Researcher: The target is a DUF4864 domain-containing protein from a Paracoccaceae bacterium. Its site combines a largely hydrophobic helical patch with neighbouring strands.

Target sequence: MKTIIFSLFLLIWPTASFASDTDTIEIQETISQQISSFQVDDFEKAFTFASPSIKSMFGNSKNFGKMVRRGFPMVWRTKGVTYLELSILNGDPVQRVMITDINAEIFILNYIMTKTDKGWKIRGVTIDERPST

Starting nanobody: QVQLQESGGGLVQAGGSLRLSCKASGIKLSDFWMTWYRQAPGKERELVALIMPNGNFLTVDSVKGRFTISRDNVQNTVYLEMNNLKPEDTAVYYCNAFNQRSDENYWGQGTQVTVSS

Computed backbone of the complex, before any changes:
Amino acid sequence: MKTIIFSLFLLIWPTASFASDTDTIEIQETISQQISSFQVDDFEKAFTFASPSIKSMFGNSKNFGKMVRRGFPMVWRTKGVTYLELSILNGDPVQRVMITDINAEIFILNYIMTKTDKGWKIRGVTIDERPST
Amino acid sequence: QVQLQESGGGLVQAGGSLRLSCKASGIKLSDFWMTWYRQAPGKERELVALIMPNGNFLTVDSVKGRFTISRDNVQNTVYLEMNNLKPEDTAVYYCNAFNQRSDENYWGQGTQVTVSS
């Protein structure tokens, strides 16, 4: 009877889900380490978490640091970090992150991640529009 | 094929103005981070200005108040308006286009800007 074999196949699916949980931990650790590096102006270390394309675009950590301070001040000086859902968009993980800045303002950031031979790297960050009052 | 073509460089006296253009073909500029870099001989490539897909932009402190970045989505062109030029602004200026979602990254060939005293 094929029904018993079909039931055994369903038990294998939870094991594959377990590998996805490891990726979530590593993705969140990567993002946390970059944000922590920004807090102490260690842009050289922060740049190591960027994808090869981001490294090629900015060329060095000095250019990258200028962009972060001017374009993403909420991650440069951060009061709180909360990880929201992790989703897949076009085959790439996107980690949503709630950032509380030093003025207690809330931002929702979308971290586009890419896997490399050196681990998970940050390929892009978008900011959701804040609600108007 | 994707091409970024810079124009508007040249020789100008100190205090003068130039407008650099970066015209794109094969991509829709509004989907890209558009960045101007410059490189003087023997120096590292330096970020000058960028504009994001959402329209947010920045200029670096060394050119703040003198340079302005803008984008024309109809002409599929990004501009760098350079005012009160100084000899220190002498460099090859490069246009870059980057798409975070697709991981596409394109560079122009560069345009020379020379500011004489």
């Amino acid at each position: 009877m094929k029904t018993i074999i079909f039931s055994l196949f369903l038990l294998i699916w939870p094991t594959a889900s377990f590998a996805s949980d490891t990726d979530t931990i590593e993705i969140q650790e990567t993002i946390s380490q970059q944000i922590s590096s920004f807090q102490v102006d260690d842009f050289e270390k922060a740049f190591t978490f960027a994808s090869p394309s981001i490294k090629s675009m900015f060329g060095n950590s000095k250019n990258f640091g200028k962009m972060v301070r001017r374009g993403f001040p909420m991650v440069w000086r951060t009061k709180g970090v909360t990880y929201l859902e992790l989703s897949i968009l076009n085959g790439d993980p996107v980690q949503r992150v709630m950032i509380t800045d030093i003025n207690a303002e809330i931002f929702i950031l979308n971290y586009i991640m890419t896997k490399t031979d050196k681990g998970w790297k940050i390929r892009g960050v978008t900011i959701d529009e804040r609600p108007s009052t | 094929q994707v091409q970024l073509q810079e124009s508007g460089g040249g020789l100008v006296q100190a205090g003068g103005s130039l407008r650099l253009s970066c015209k794109a073909s094969g991509i829709k500029l509004s989907d890209f981070w558009m960045t101007w870099y410059r490189q003087a001989p023997g120096k590292e490539r330096e970020l000058v200005a960028l504009i994001m897909p959402n329209g947010n932009f920045l200029t670096v402190d060394s050119v703040k108040g003198r340079f302005t970045i803008s984008r024309d989505n109809v002409q599929n062109t990004v501009y760098l308006e350079m005012n009160n030029l100084k000899p220190e602004d002498t460099a090859v200026y490069y246009c870059n286009a980057f798409n975070q979602r697709s991981d596409e990254n394109y560079w122009g060939q560069g345009t020379q800007v020379t500011v004489s005293s």

Modeller: Every effect on binding described here comes from computation rather than experiment, as does every structure. Numbering is sequential along each chain, with no antibody scheme.

Researcher: The first step changes the binder's Leu50 to Phe in CDR2 and Asp103 to Glu in CDR3. What happens?

Modeller: Predicted affinity holds about level, so the starting design remains the current lead. Phe50 reaches the target's Met67, Arg70 and Gly71, where leucine had no lasting contact. Glu103 keeps the hydrogen bond to target Ser53 and adds a salt bridge with target Arg123. These additions bring no clear benefit.

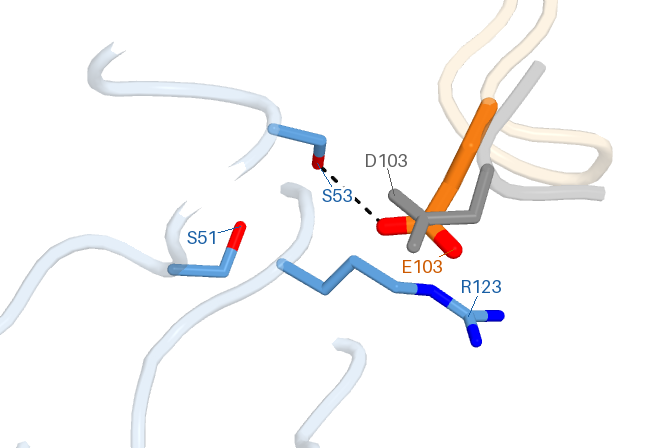
Asp103 to Glu near target Ser53 and Arg123, with the old side chain gray, the new one orange and target residues blue. Only one of the repeated predictions is pictured each time, with dashes for its possible hydrogen bonds; a bond that most other predictions lack is treated as absent in the text.

Researcher: What about Gln100 to Met with Arg101 to Leu, both in CDR3?

Modeller: Predicted affinity rises, and both edits enter the current lead. Met100 stays against target Gly124 without glutamine's hydrogen bonds. Leu101 loses a backbone hydrogen bond to target Arg123 but meets target Leu89 as well as Ile112. Nonpolar side chains probably suit these strands, though neither edit can be credited alone.

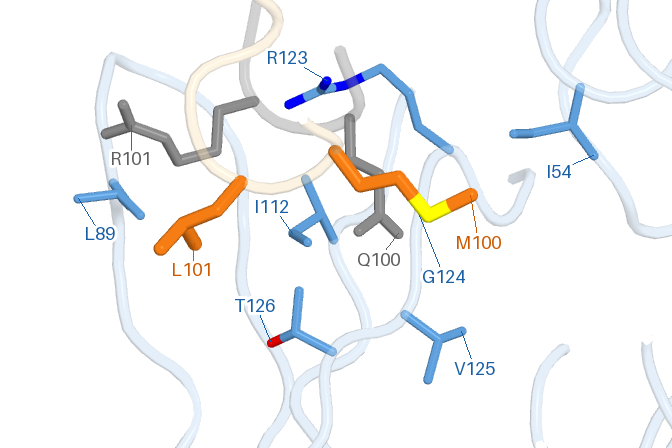
Gln100 to Met and Arg101 to Leu, with target Leu89, Ile112, Arg123 and Gly124.

Researcher: And Trp33 to Tyr, in CDR1?

Modeller: Computed binding goes down. Tryptophan spans the target's Met57, Met67 and Phe72, whereas tyrosine keeps only Met57. The smaller ring seems unable to cover this hydrophobic patch.

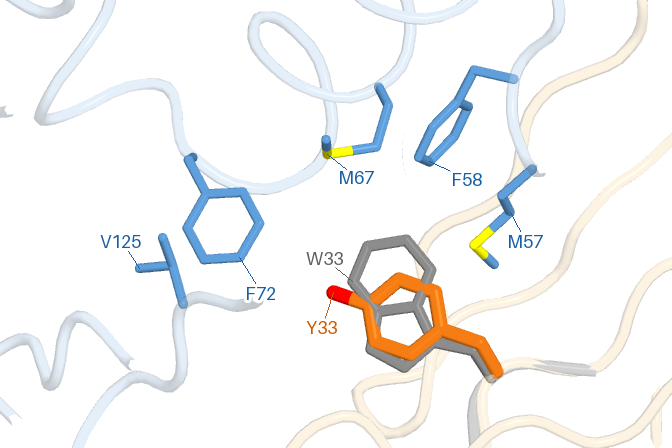
Trp33 to Tyr, with target Met57, Phe58, Met67 and Phe72.

Researcher: How does Met100 to Asp fare?

Modeller: It brings a large predicted loss. Methionine rests against target Gly124, but the aspartate variant cannot be placed reliably, so its contacts are unknown. Burying a charge against the strand may be costly.

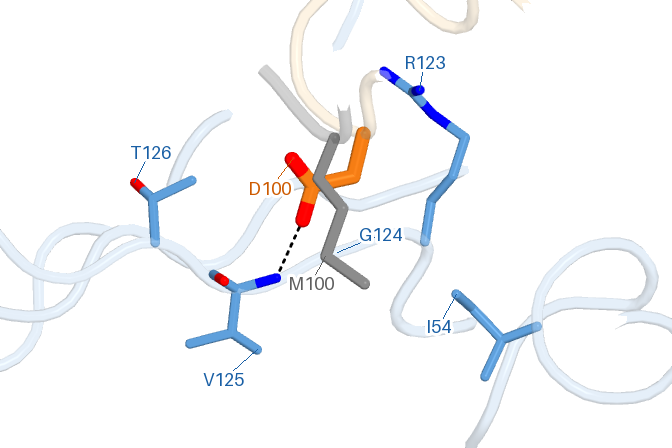
Met100 to Asp, with target Ile54, Arg123 and Gly124.

Researcher: What does Leu50 to Phe do alone?

Modeller: Predicted affinity falls. The ring keeps leucine's contact with target Phe58 and adds target Met67, while the binder's Leu58 loses its hold on that methionine. The added bulk may displace a useful neighbour.

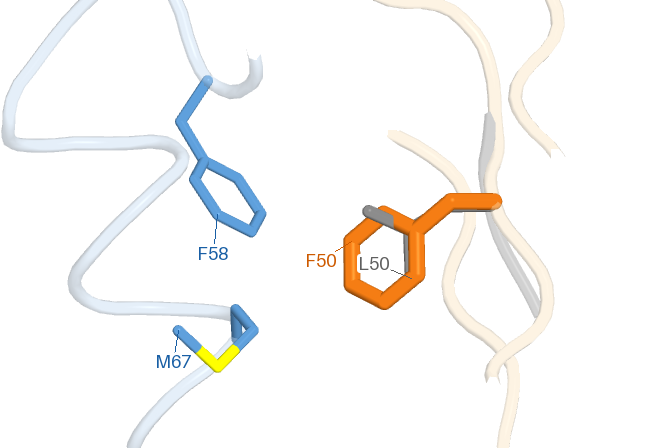
Leu50 to Phe, with target Phe58 and Met67.

Researcher: And Asp103 to Glu alone?

Modeller: Computed binding goes up, and Glu103 joins the current lead. Both acids form a salt bridge with target Arg123. The longer one may do so with better geometry, despite approaching the like charge of target Asp92.

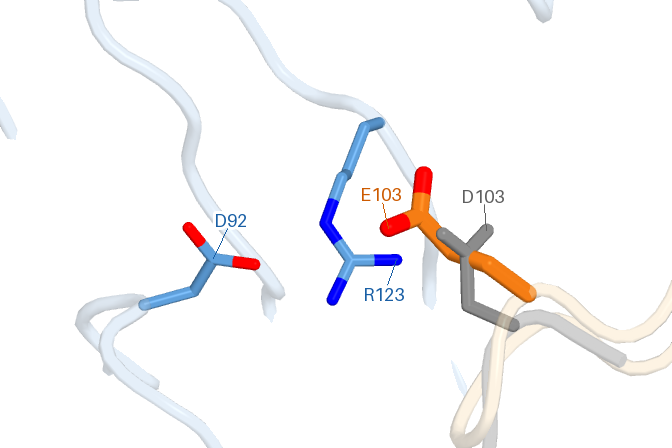
Asp103 to Glu, with target Asp92 and Arg123.

Researcher: This step pairs Met52 to Leu with Leu58 to Phe, in CDR2. What follows?

Modeller: A predicted loss. Leu52 keeps target Gly71 but gives up target Met67. The binder's new Phe58 retains the target's Lys66 and Met67 and adds its Phe58 and Arg70. Wider contact need not mean a better fit, though either edit could be responsible.

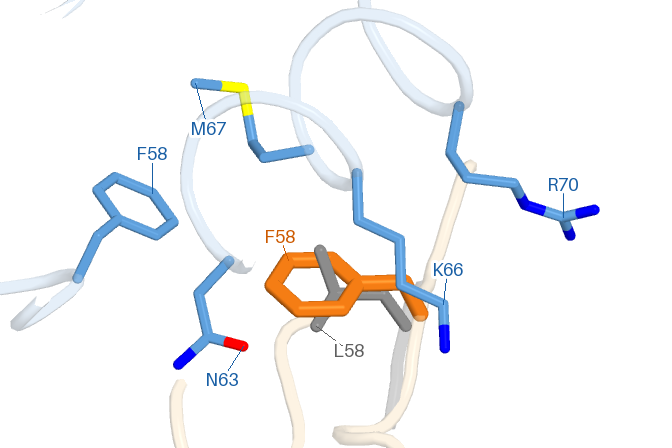
Leu58 to Phe, with target Phe58, Lys66, Met67 and Arg70.

Researcher: What of Thr35 to Tyr in CDR1, with Leu50 to Met?

Modeller: Predicted affinity falls sharply. Tyr35 presses on target Met57, which threonine only grazed, and the binder's Trp33 loses that contact. Met50 merely brushes target Phe58, where leucine sat firmly. Either edit may disturb the hydrophobic fit.

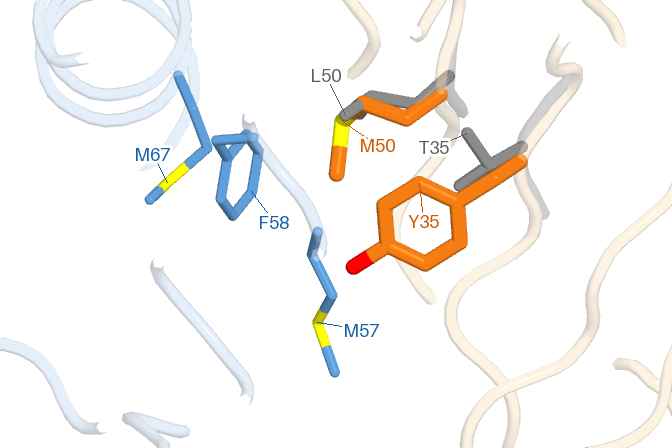
Thr35 to Tyr and Leu50 to Met, with target Met57, Phe58 and Met67.

Researcher: And Asn56 to Ser, in CDR2?

Modeller: Computed binding drops steeply. Asparagine's hydrogen bond to the backbone of target Arg70 disappears, and serine finds no stable partner. The nanobody shifts, gaining polar framework contacts while its Leu50 and Met52 leave the helical patch, which may account for the size of the loss.

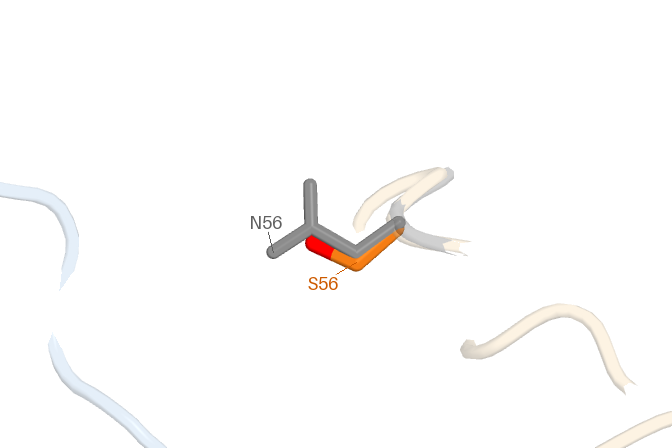
Asn56 to Ser, with the old binder laid onto the new pose and no target residue near enough to draw.

Researcher: What about its neighbour, Phe57 to Val?

Modeller: Predicted affinity is about unchanged, and the current lead keeps Phe57. Its backbone hydrogen bond to target Arg70 gives way to a glancing contact. The ring itself appears to contribute little.

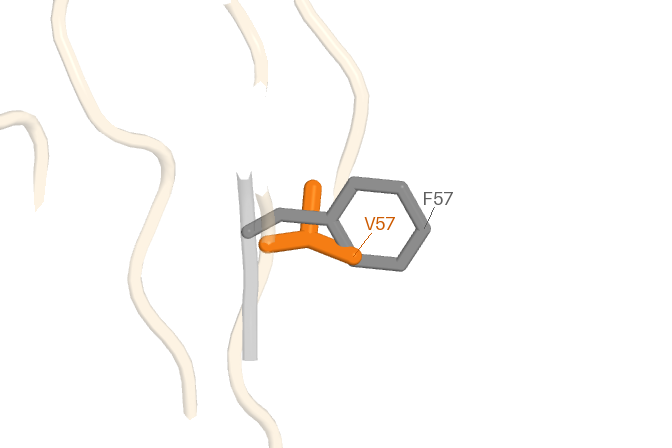
Phe57 to Val, with no target residue near enough to draw.

Researcher: How does Trp33 to Tyr fare with Glu103 present?

Modeller: Again there is a predicted loss. Tyrosine holds target Met57 but loses target Met67 and Phe72, supporting the idea that this position needs the broader ring.

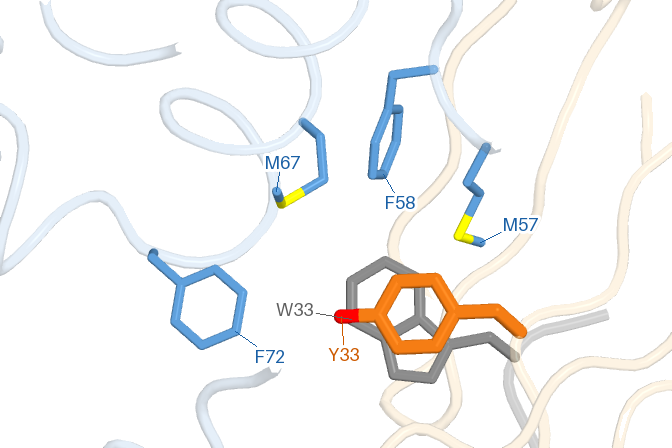
Trp33 to Tyr, with target Met57, Met67 and Phe72.

Researcher: And Thr35 to Ser with Glu103 to Asp?

Modeller: Computed binding goes down a long way. Ser35 loses threonine's faint touch on target Met57, while Asp103 still pairs with target Arg123. Reversing the earlier gain probably contributes, but these small contact changes do not explain so large a fall.

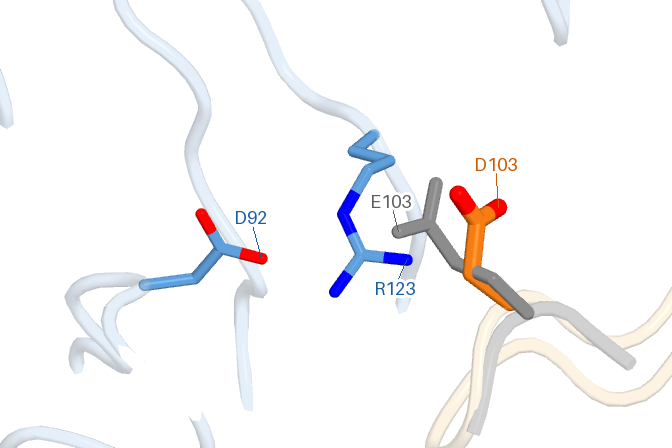
Glu103 to Asp, with target Asp92 and Arg123.

Researcher: What comes of Asn54 to Arg in CDR2, with Glu103 to Asn?

Modeller: A predicted gain, and the current lead takes both. Arg54 lies against target Ile127, where asparagine had no lasting contact. Asn103 replaces the salt bridge to target Arg123 with a hydrogen bond and removes the negative charge near target Asp92. Longer reach, less repulsion or both could be at work.

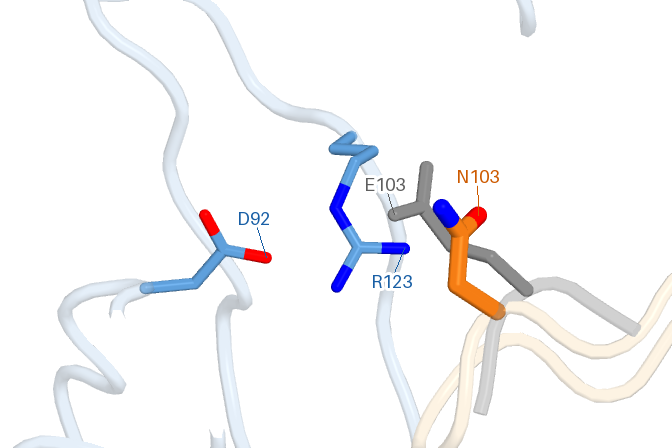
Glu103 to Asn, with target Asp92 and Arg123.

Researcher: What about Met100 to Leu?

Modeller: Predicted affinity falls. Leucine keeps the contacts with target Arg123 and Gly124 and adds target Thr126, but the binder's Leu101 leaves target Leu89 and Ile112. A branched side chain may seat the loop less well than flexible methionine.

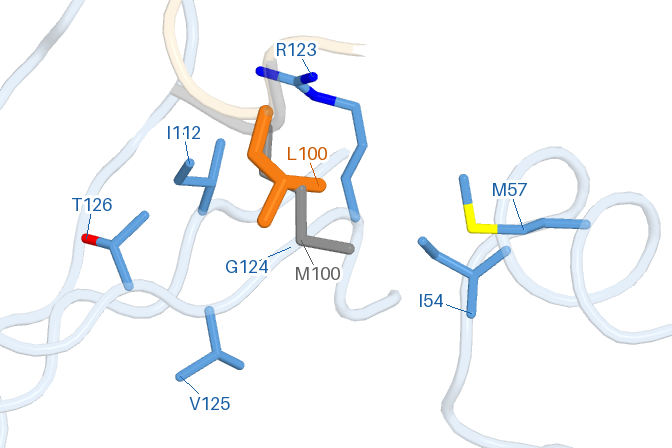
Met100 to Leu, with target Ile112, Arg123, Gly124 and Thr126.

Researcher: And Asn56 to Ser on the current lead?

Modeller: Computed binding stays about the same, so Asn56 remains. Serine loses the packing against target Arg70 and Gly71 but this time preserves the hydrogen bond to Arg70's backbone. That bond may matter more than which residue supplies it.

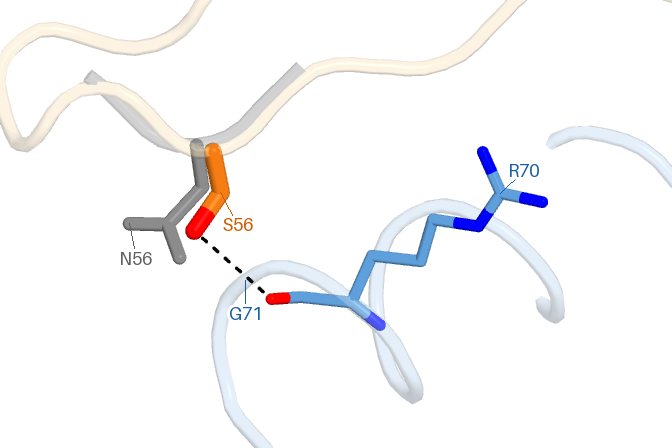
Asn56 to Ser, with target Arg70 and Gly71.

Researcher: What does Leu58 to Ser with Met100 to Leu do?

Modeller: The predicted loss is large. Ser58 abandons the target's Lys66 and Met67, and neighbouring CDR2 contacts go too. Leu100 keeps methionine's contacts, but the binder's Leu101 loses target Leu89. Leu100 alone costs less, suggesting that the packing of binder Leu58 matters.

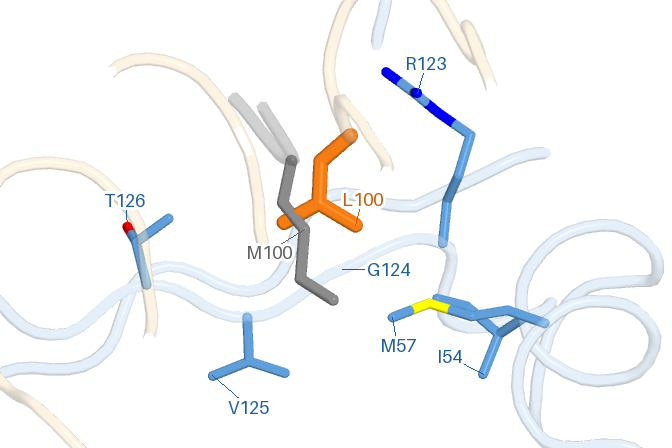
Met100 to Leu, with target Arg123, Gly124 and Val125.

Researcher: Which design comes out best overall?

Modeller: The one carrying Asn54 to Arg, Gln100 to Met, Arg101 to Leu and Asp103 to Asn. Its predicted affinity is far above the starting design's, and its interface is modelled with confidence.

Final sequence: QVQLQESGGGLVQAGGSLRLSCKASGIKLSDFWMTWYRQAPGKERELVALIMPRGNFLTVDSVKGRFTISRDNVQNTVYLEMNNLKPEDTAVYYCNAFNMLSNENYWGQGTQVTVSS

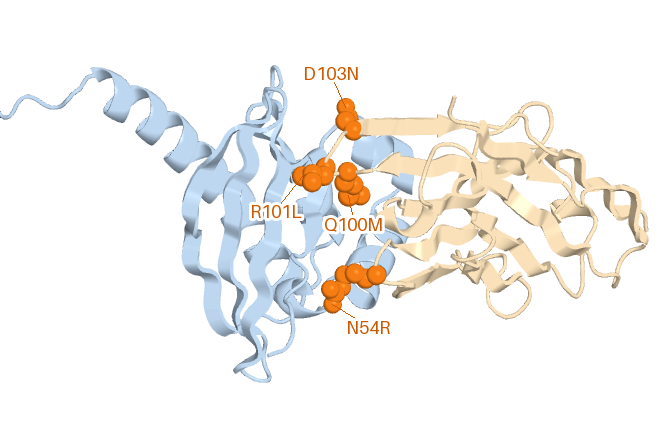
The final complex, with the target pale blue, the binder pale orange and side chains that differ from the start as orange spheres.

Researcher: So what does this target want from a binder?

Modeller: The predictions favor closely fitted hydrophobic side chains over the target's Met57, Phe58, Met67 and Phe72: the binder's broad Trp33, with Leu50, Met52 and Leu58. Alongside, they favor a hydrogen bond from binder position 56 to the backbone of target Arg70.

On the strands, they favor the binder's flexible Met100 against target Gly124 and its nonpolar Leu101 against target Leu89 and Ile112. The binder's long Arg54 and neutral, polar Asn103 are favored as a pair, meeting target Ile127 and Arg123 respectively.

In the binder, they argue against tyrosine at 33, phenylalanine at 50, and aspartate or leucine at 100, while serine at 56 is risky. Replacing Thr35, Met52 or Leu58 also looks unfavorable, though that evidence comes only from paired edits.